Designing a minibinder against penicillinase repressor

The target was penicillinase repressor from Bacillota, a DNA-binding protein that controls β-lactamase expression. The site was a largely helical surface with a run of hydrophobic side chains and several charged groups.

Target sequence: MSFAMRRLPDAELEVMNAAWDCAPPAARADIERMLQDKRPMAATTVLTLLTRLVEKNFLVFEKHGRTNYYTPVVTKHDYLAFQSKRFVDKLCGGDLGVFAAALCDSGLSRSDIAELRDLLEKGGL

Starting sequence of the 66-residue minibinder: NSSKYFKAYIKLEEAVIELVEEGKEEKGLELIKKYIEYFKENGDKEAKKFAKLAIFLYFILKEYMQ

Predicted structure:
């Protein structure tokens, strides 16, 4: 069974982005420290959002002694691919004509188009 | 810093999807143009990647509106 990825609300994305910037496994305090410079949050808020990210299968949680550790199971590239597919699916709806017209009008090079296709196919980033 | 451009791009995609769902496609075009300008501002290599993606989003939305 494949994992069904979900869109993250803004506050959850901020915490997830901080987790991606930490060396895994990341202690809660390390994630909080990363957030202090960008978007300060109360410690209880960070814990709530981390719990939601675990529930959504973006992080796995491990407890070692009294310390909670988090490891991303979804990469930045995985999430970018997911979001880009949502956009394309929503606006193109499987109409290859719309997709092809947009590619032609965009002025992207053949190498740029190949990177885009890899992203949408979950083969690269 | 690649983290800020990644985050900005993700927010752009979601905001445009929301605008389309609200029937505000022209505001979506305006927002994409603003982000293309932001991504091109200072020649950052990672930002240039997101500028290209944003240009593609722009033309997808233009085609959707026709």
């Amino acid at each position: 069974m494949s994992f069904a990825m979900r869109r993250l609300p803004d506050a959850e994305l901020e915490v997830m982005n901080a987790a991606w910037d930490c060396a895994p496994p990341a202690a809660r305090a390390d994630i909080e420290r990363m957030l202090q410079d960008k978007r300060p949050m109360a410690a209880t808020t960070v814990l709530t959002l981390l719990t939601r990210l675990v529930e959504k299968n973006f992080l796995v949680f491990e407890k070692h002694g009294r310390t909670n550790y988090y490891t991303p199971v979804v990469t930045k590239h995985d999430y970018l691919a997911f979001q880009s597919k949502r956009f394309v699916d929503k606006l193109c709806g499987g109409d290859l004509g719309v997709f092809a017209a947009a590619l032609c009008d965009s002025g992207l090079s053949r190498s740029d188009i190949a990177e885009l296709r890899d992203l949408l196919e979950k083969g690269g980033l | 810093n690649s983290s800020k451009y990644f985050k900005a791009y993700i927010k752009l995609e979601e905001a445009v999807i929301e605008l389309v769902e609200e029937g505000k496609e022209e505001k979506g075009l305006e927002l994409i143009k603003k982000y293309i300008e932001y991504f091109k501002e200072n020649g950052d290599k990672e930002a240039k990647k997101f500028a290209k993606l944003a240009i593609f989003l722009y033309f997808i939305l233009k085609e959707y509106m026709q």

The binder's first helix lay against target Trp20, Tyr79, Leu80 and Phe87 and formed salt bridges to nearby residues. Its third helix shared target Leu80 and Phe87 and also met Leu91 and the stretch from Phe99 to Leu116. All structures and outcomes here were computed, and none was measured.

The predicted consequence of Tyr64Arg was stronger binding than in the starting design. In the third helix, the tyrosine had rested against target Leu91. Arginine kept that contact and added a hydrogen bond to the Leu91 backbone, while binder Ile17 picked up target Lys90. A long side chain ending in hydrogen-bond donors can both pack and reach a carbonyl, which may explain the gain. The change was carried forward.

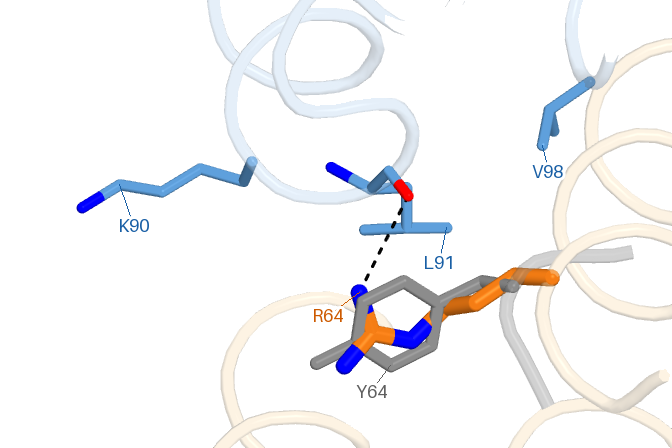
Tyr64Arg beside target Lys90, Leu91 and Val98, with the old side chain in gray, the new one in orange and target residues in blue. These views use one predicted model apiece and draw its polar contacts as dashes; the text follows the consensus of the predictions, so the two can differ.

The variant with Phe6Glu and Ile60Trp was flagged as probably a far looser binder than the best design so far, and was dropped. It could not be placed reliably on the target. Binder Phe6 had nestled among target Trp20, Lys76, Tyr79 and Leu80, and Ile60 against target Phe87, Leu91 and Ala102. Burying a charge in the first patch or crowding the second could each have been responsible.

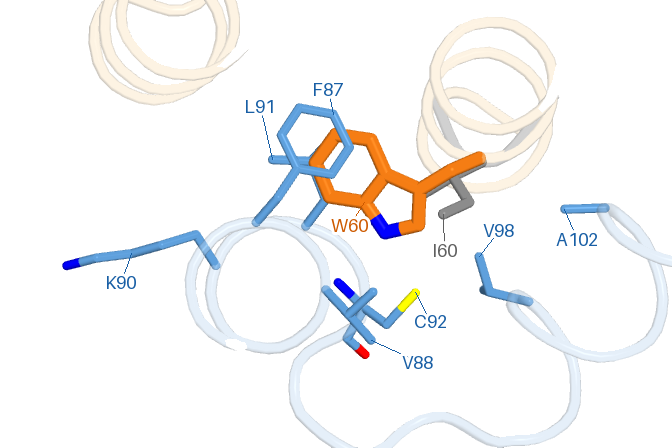
Ile60Trp laid onto the earlier design's pose, near target Phe87, Leu91, Cys92 and Ala102.

For Phe6Lys, the computed effect on complex formation was a large loss, and the change was discarded. No dependable binding arrangement emerged. Since this change stood alone, it suggests that a flexible, charged chain could not replace a ring beside target Trp20, particularly with the positive target Lys76 nearby.

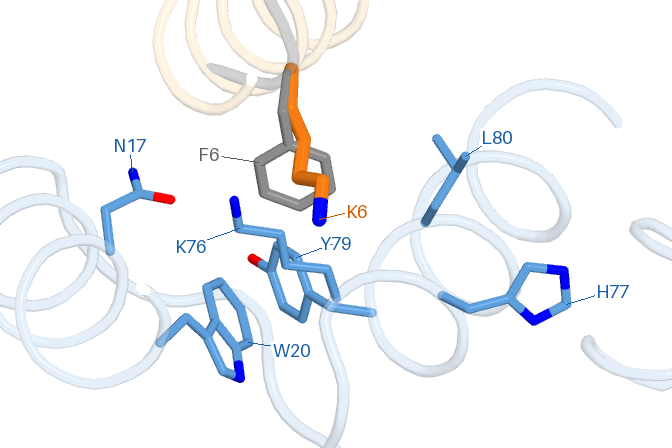
Phe6Lys overlaid on the earlier pose, among target Trp20, Lys76, Tyr79 and Leu80.

Phe6Tyr and Phe59Tyr were evaluated together, and the resulting binder was predicted to be tighter than the best design so far. Tyr6 still touched target Trp20 and Lys76, trading contact with Tyr79 and Leu80 for a hydrogen bond to the Lys76 backbone. In the third helix, Tyr59 met target Ala102, Asp105 and Ser106 as phenylalanine had. The new bond is a plausible contributor, though neither change was isolated. Both were kept.

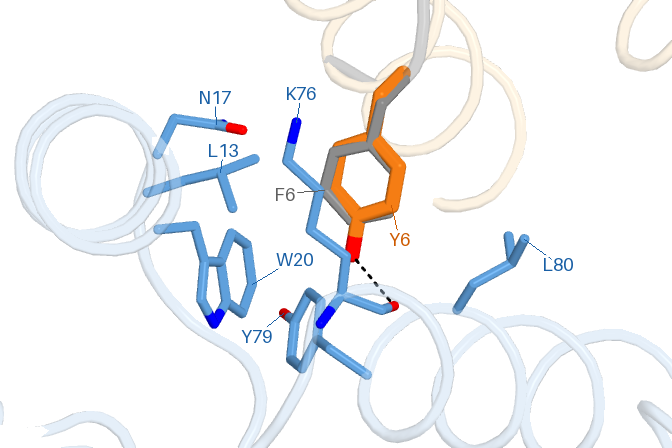
Phe6Tyr with target Trp20, Lys76, Tyr79 and Leu80.

Tyr6Leu with Phe50Trp seemed to diminish predicted affinity, so neither was retained. Leu6 touched target Trp20, Lys76 and Leu80 but had no hydroxyl for the backbone bond. Trp50, in the third helix, stayed against target Leu80, while binder Ile10 lost that residue. A salt bridge gained between binder Lys11 and target Glu14 apparently did not compensate.

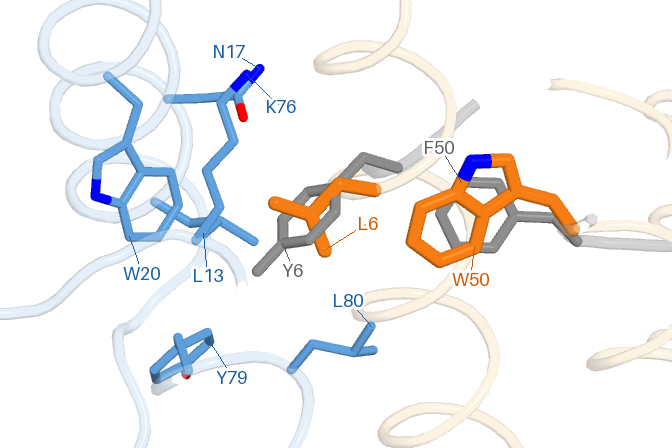
Tyr6Leu and Phe50Trp near target Trp20, Lys76 and Leu80.

Next to the best design so far, the variant with Phe56Trp and Ile60Trp was expected to bind far worse. It gave no trustworthy complex and was set aside. Binder Phe56 had fitted against target Phe99, Ala102, Leu103 and Leu116, one helical turn from Ile60, and two tryptophans may have overfilled this surface. Ile60Trp had now appeared in two large losses, each time with another change.

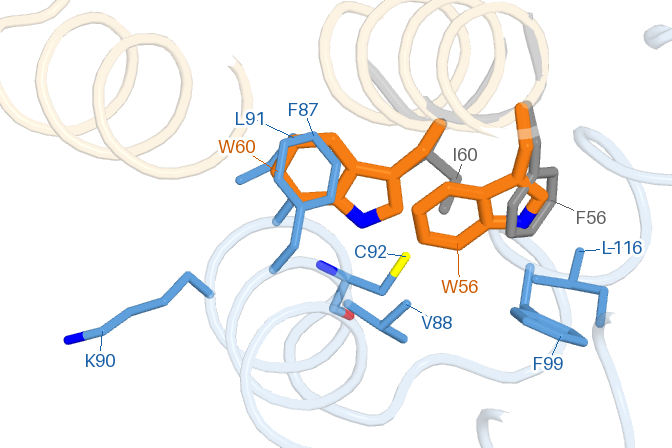
Phe56Trp and Ile60Trp on the earlier pose, near target Phe87, Leu91, Phe99 and Leu116.

The modelled consequence of Val16Arg with Glu63Ile was greatly weakened binding. The binder's placement became uncertain, and both changes were dropped. In the first helix, Val16 had touched target Phe87, where a long charged chain might fit poorly. In the third, Glu63 had met target Ala101 and Ala102 close to Asp105, and removing that like-charge pairing did not rescue the variant.

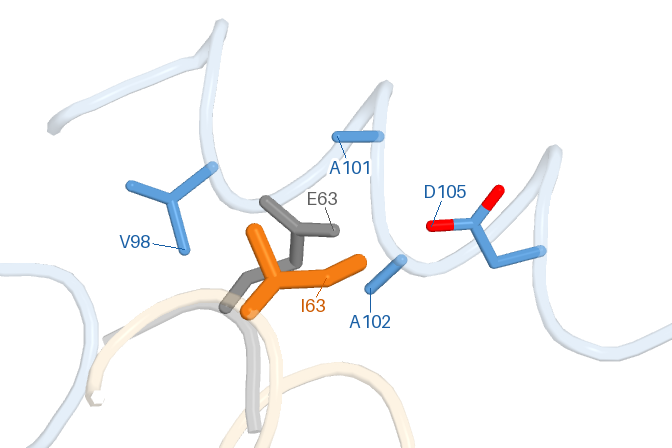
Glu63Ile superimposed on the earlier pose, beside target Val98, Ala101, Ala102 and Asp105.

Val16Phe with Arg64Leu was flagged by the prediction as probably much looser, and was not adopted. With no reliable structure, the cause was unclear. Phenylalanine may have been too bulky for valine's place against target Phe87, and leucine could not supply arginine's hydrogen bond to the target Leu91 backbone.

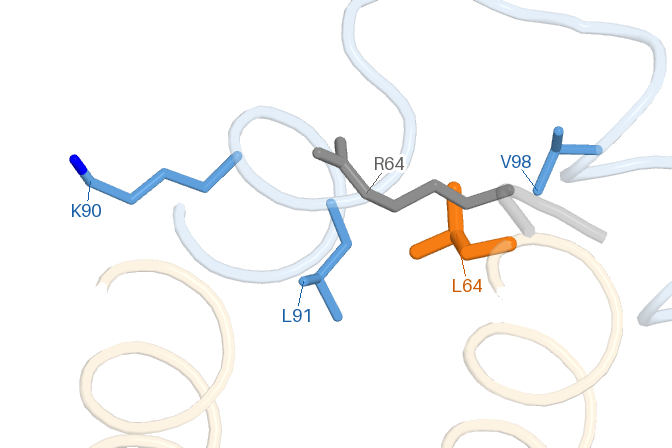
Arg64Leu with target Lys90, Leu91 and Val98.

For Glu13Tyr with Arg64Tyr, the predicted result was a large loss in complex formation, and neither was kept. The model found no convincing placement. Glu13, in the first helix, had lain against target Gln83, Ser84 and Phe87 and hydrogen-bonded to Ser84. A ring might not fit there, while restoring Tyr64 undid an earlier gain.

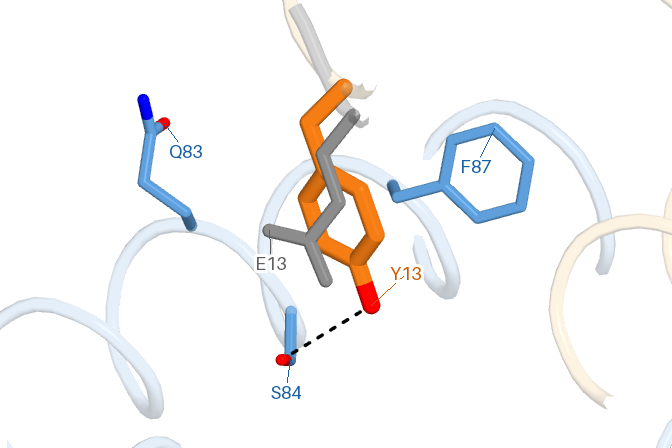
Glu13Tyr beside target Gln83, Ser84 and Phe87.

Glu14Asp was evaluated alone, and the binder was predicted to be about as tight as the best design so far. The shorter acid in the first helix preserved the salt bridges to target Arg7 and Arg86 and the hydrogen bond to Gln83, though it lost packing against Arg7. Charge apparently mattered more than length. Added contacts from binder Leu53 and Ile60 brought no clear benefit, and the variant was not taken forward.

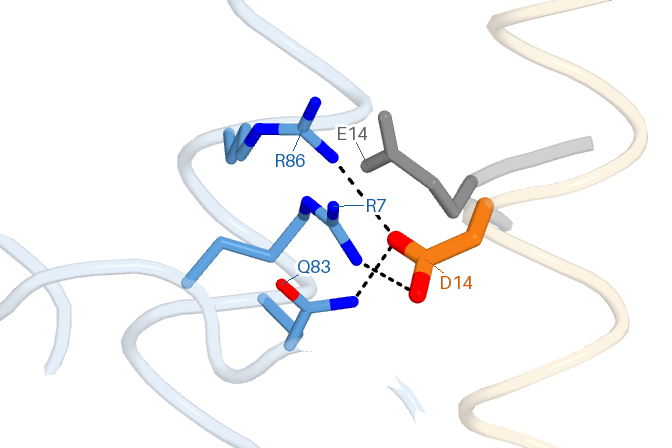
Glu14Asp with target Arg7, Gln83 and Arg86.

Lys7Leu together with Glu14Asp seemed to enhance computed affinity, and both were adopted. In the first helix, Leu7 gave up lysine's salt bridge to target Glu14 but still touched target Glu14 and Asn17, and reached the hydrophobic target Leu13. Binder Lys11 now bridged to target Glu14, and Asp14 held both target arginines despite lying near target Asp10. Because Glu14Asp alone had been neutral, the gain probably depended on the leucine.

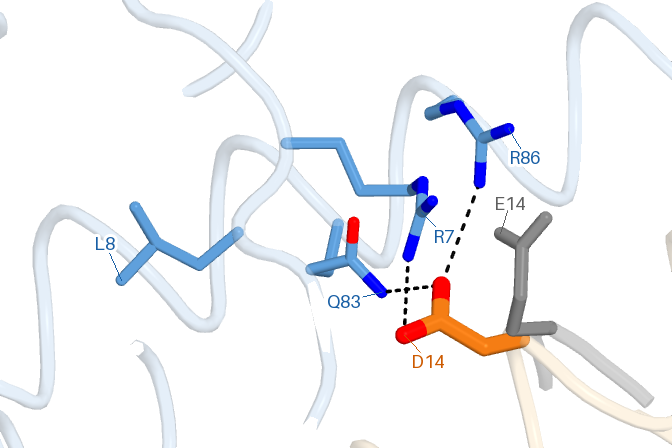
Glu14Asp among target Arg7, Leu8, Gln83 and Arg86.

Compared with the best design so far, the Ser3Glu and Ile10Glu variant was predicted to bind much worse. It lacked a credible bound structure and was discarded. In the first helix, Ser3 had hydrogen-bonded to target Asp21, which could repel a glutamate. Ile10 had sat among target Leu13, Tyr79, Leu80 and Gln83, where burying an acid would probably be costly.

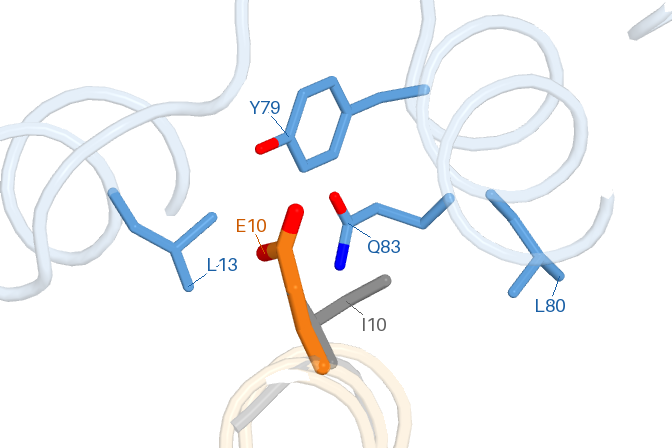
Ile10Glu placed on the earlier pose, among target Leu13, Tyr79, Leu80 and Gln83.

The expected consequence of Tyr6Gln with Glu63Asp was far weaker binding, so neither was retained. Gln6 kept the bond to the target Lys76 backbone but lost target Trp20, and binder Ile10 lost target Leu13 and Leu80. Asp63 left target Val98, bonded to the Ala102 backbone and remained near Asp105. Hydrogen bonds apparently could not make up for the lost hydrophobic packing.

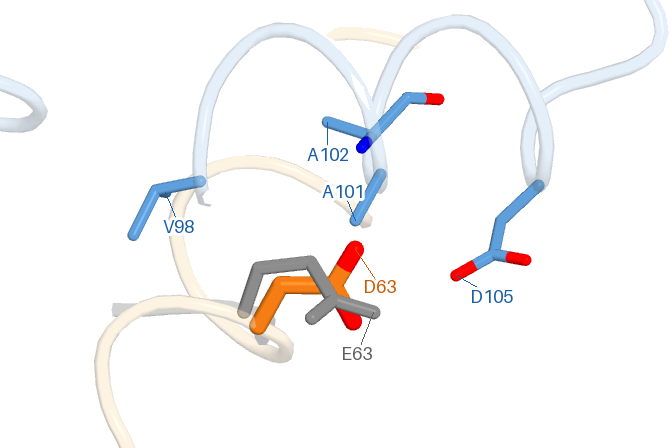
Glu63Asp beside target Val98, Ala101, Ala102 and Asp105.

Glu13Leu with Leu57Pro came out as probably indistinguishable from the best design so far in predicted binding, and was not kept. Binder Leu13 retained target Gln83 and Phe87 without the hydrogen bond to Ser84. Pro57 still touched target Phe87, although other third-helix contacts shifted. Proline usually strains a helix, and the contacts do not explain why it was tolerated.

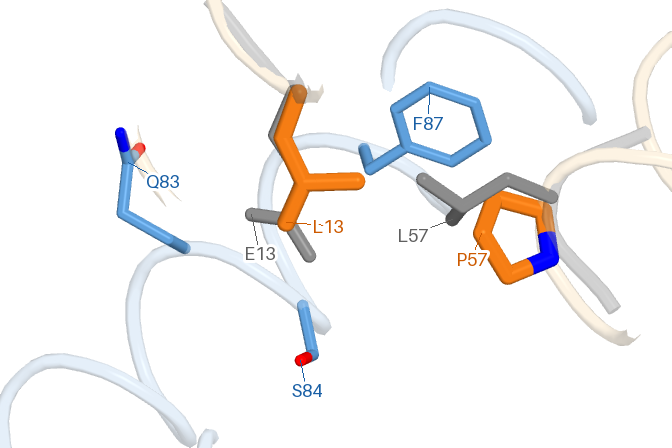
Glu13Leu and Leu57Pro near target Gln83, Ser84 and Phe87.

For Lys11Arg with Leu57Asn, the computed effect on complex formation was a gain, and both were carried forward. In the first helix, Arg11 bridged to target Asp10 as well as Glu14, though it remained near target Arg39. Asn57 touched target Phe87 as leucine had. Elsewhere, binder Ser3, Leu53 and Ile60 gained target Lys76, Leu119 and Cys92, respectively. Arginine's broad charged tip may suit the paired acids, but the two changes were not separated.

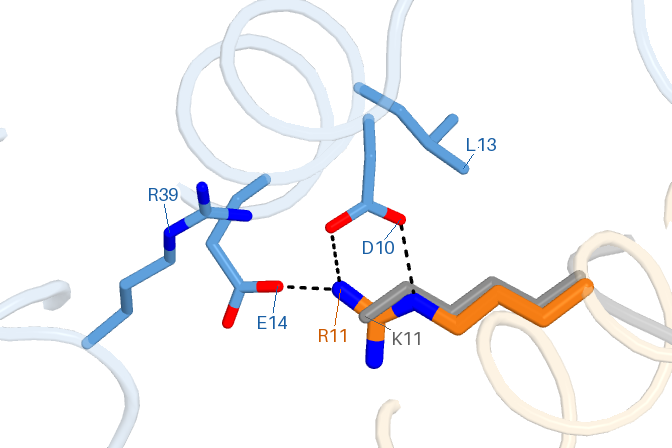
Lys11Arg with target Asp10, Leu13, Glu14 and Arg39.

Glu13Leu and Arg64Tyr were evaluated as a pair, giving a binder predicted to be about as tight as the best design so far, which stayed in place. Binder Leu13 met target Gln83 and Phe87 like the glutamate. Tyr64 kept target Leu91 but lost the backbone bonds to Lys90 and Leu91, and the contacts do not show why this had no clear cost. The result points to Tyr13 in the earlier loss with Arg64Tyr, although the surrounding sequence differed.

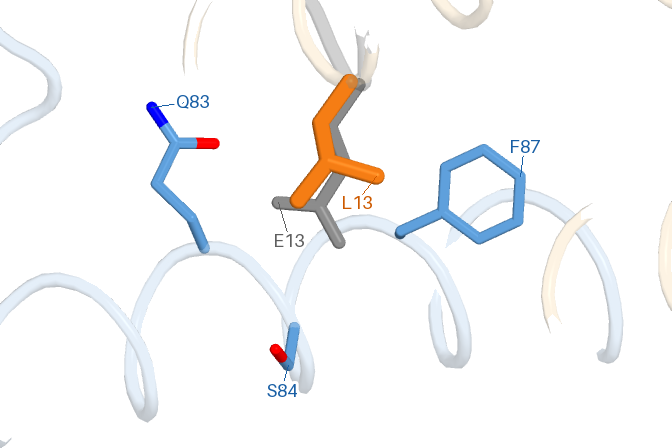
Glu13Leu beside target Gln83, Ser84 and Phe87.

The best design overall carried Phe6Tyr, Lys7Leu, Lys11Arg, Glu14Asp, Leu57Asn, Phe59Tyr and Tyr64Arg. It was predicted to bind far better than the start, with a confidently modelled interface.

Final sequence: NSSKYYLAYIRLEDAVIELVEEGKEEKGLELIKKYIEYFKENGDKEAKKFAKLAIFNYYILKERMQ

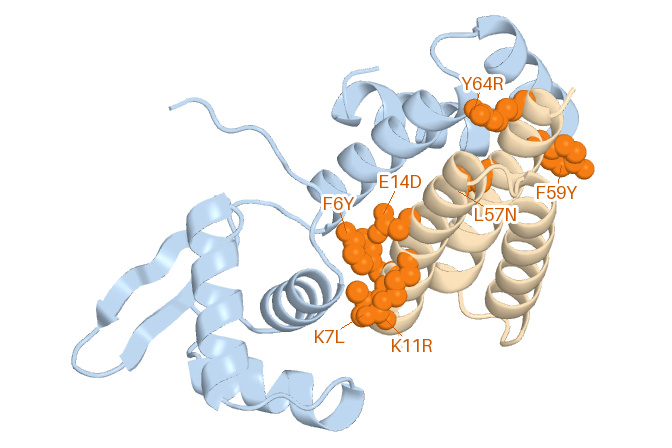
The whole final complex, with the target in pale blue, the binder in pale orange and side chains that differ from the start as orange spheres.

Against this target, the predictions favored two helices with hydrophobic contacts supported by matched charges. On the binder's first helix, that meant an aromatic ring at position 6 against target Trp20, leucine at 7 and isoleucine at 10 against target Leu13, and a small valine at 16 against target Phe87. Arginine at 11 suited target Asp10 and Glu14, either acid at 14 suited target Arg7 and Arg86, and position 13 accepted glutamate or leucine. On the third helix, the favored design kept Phe56 and Ile60 on the hydrophobic surface around target Phe99, with tyrosine at 59 and arginine at 64 reaching the target backbone, while position 57 was permissive.

The predictions argued most directly against losing the ring at binder position 6. On the weaker evidence of paired changes, they also disfavored acids at 3 and 10, tyrosine at 13, large side chains at 16, and tryptophan at 56 or 60.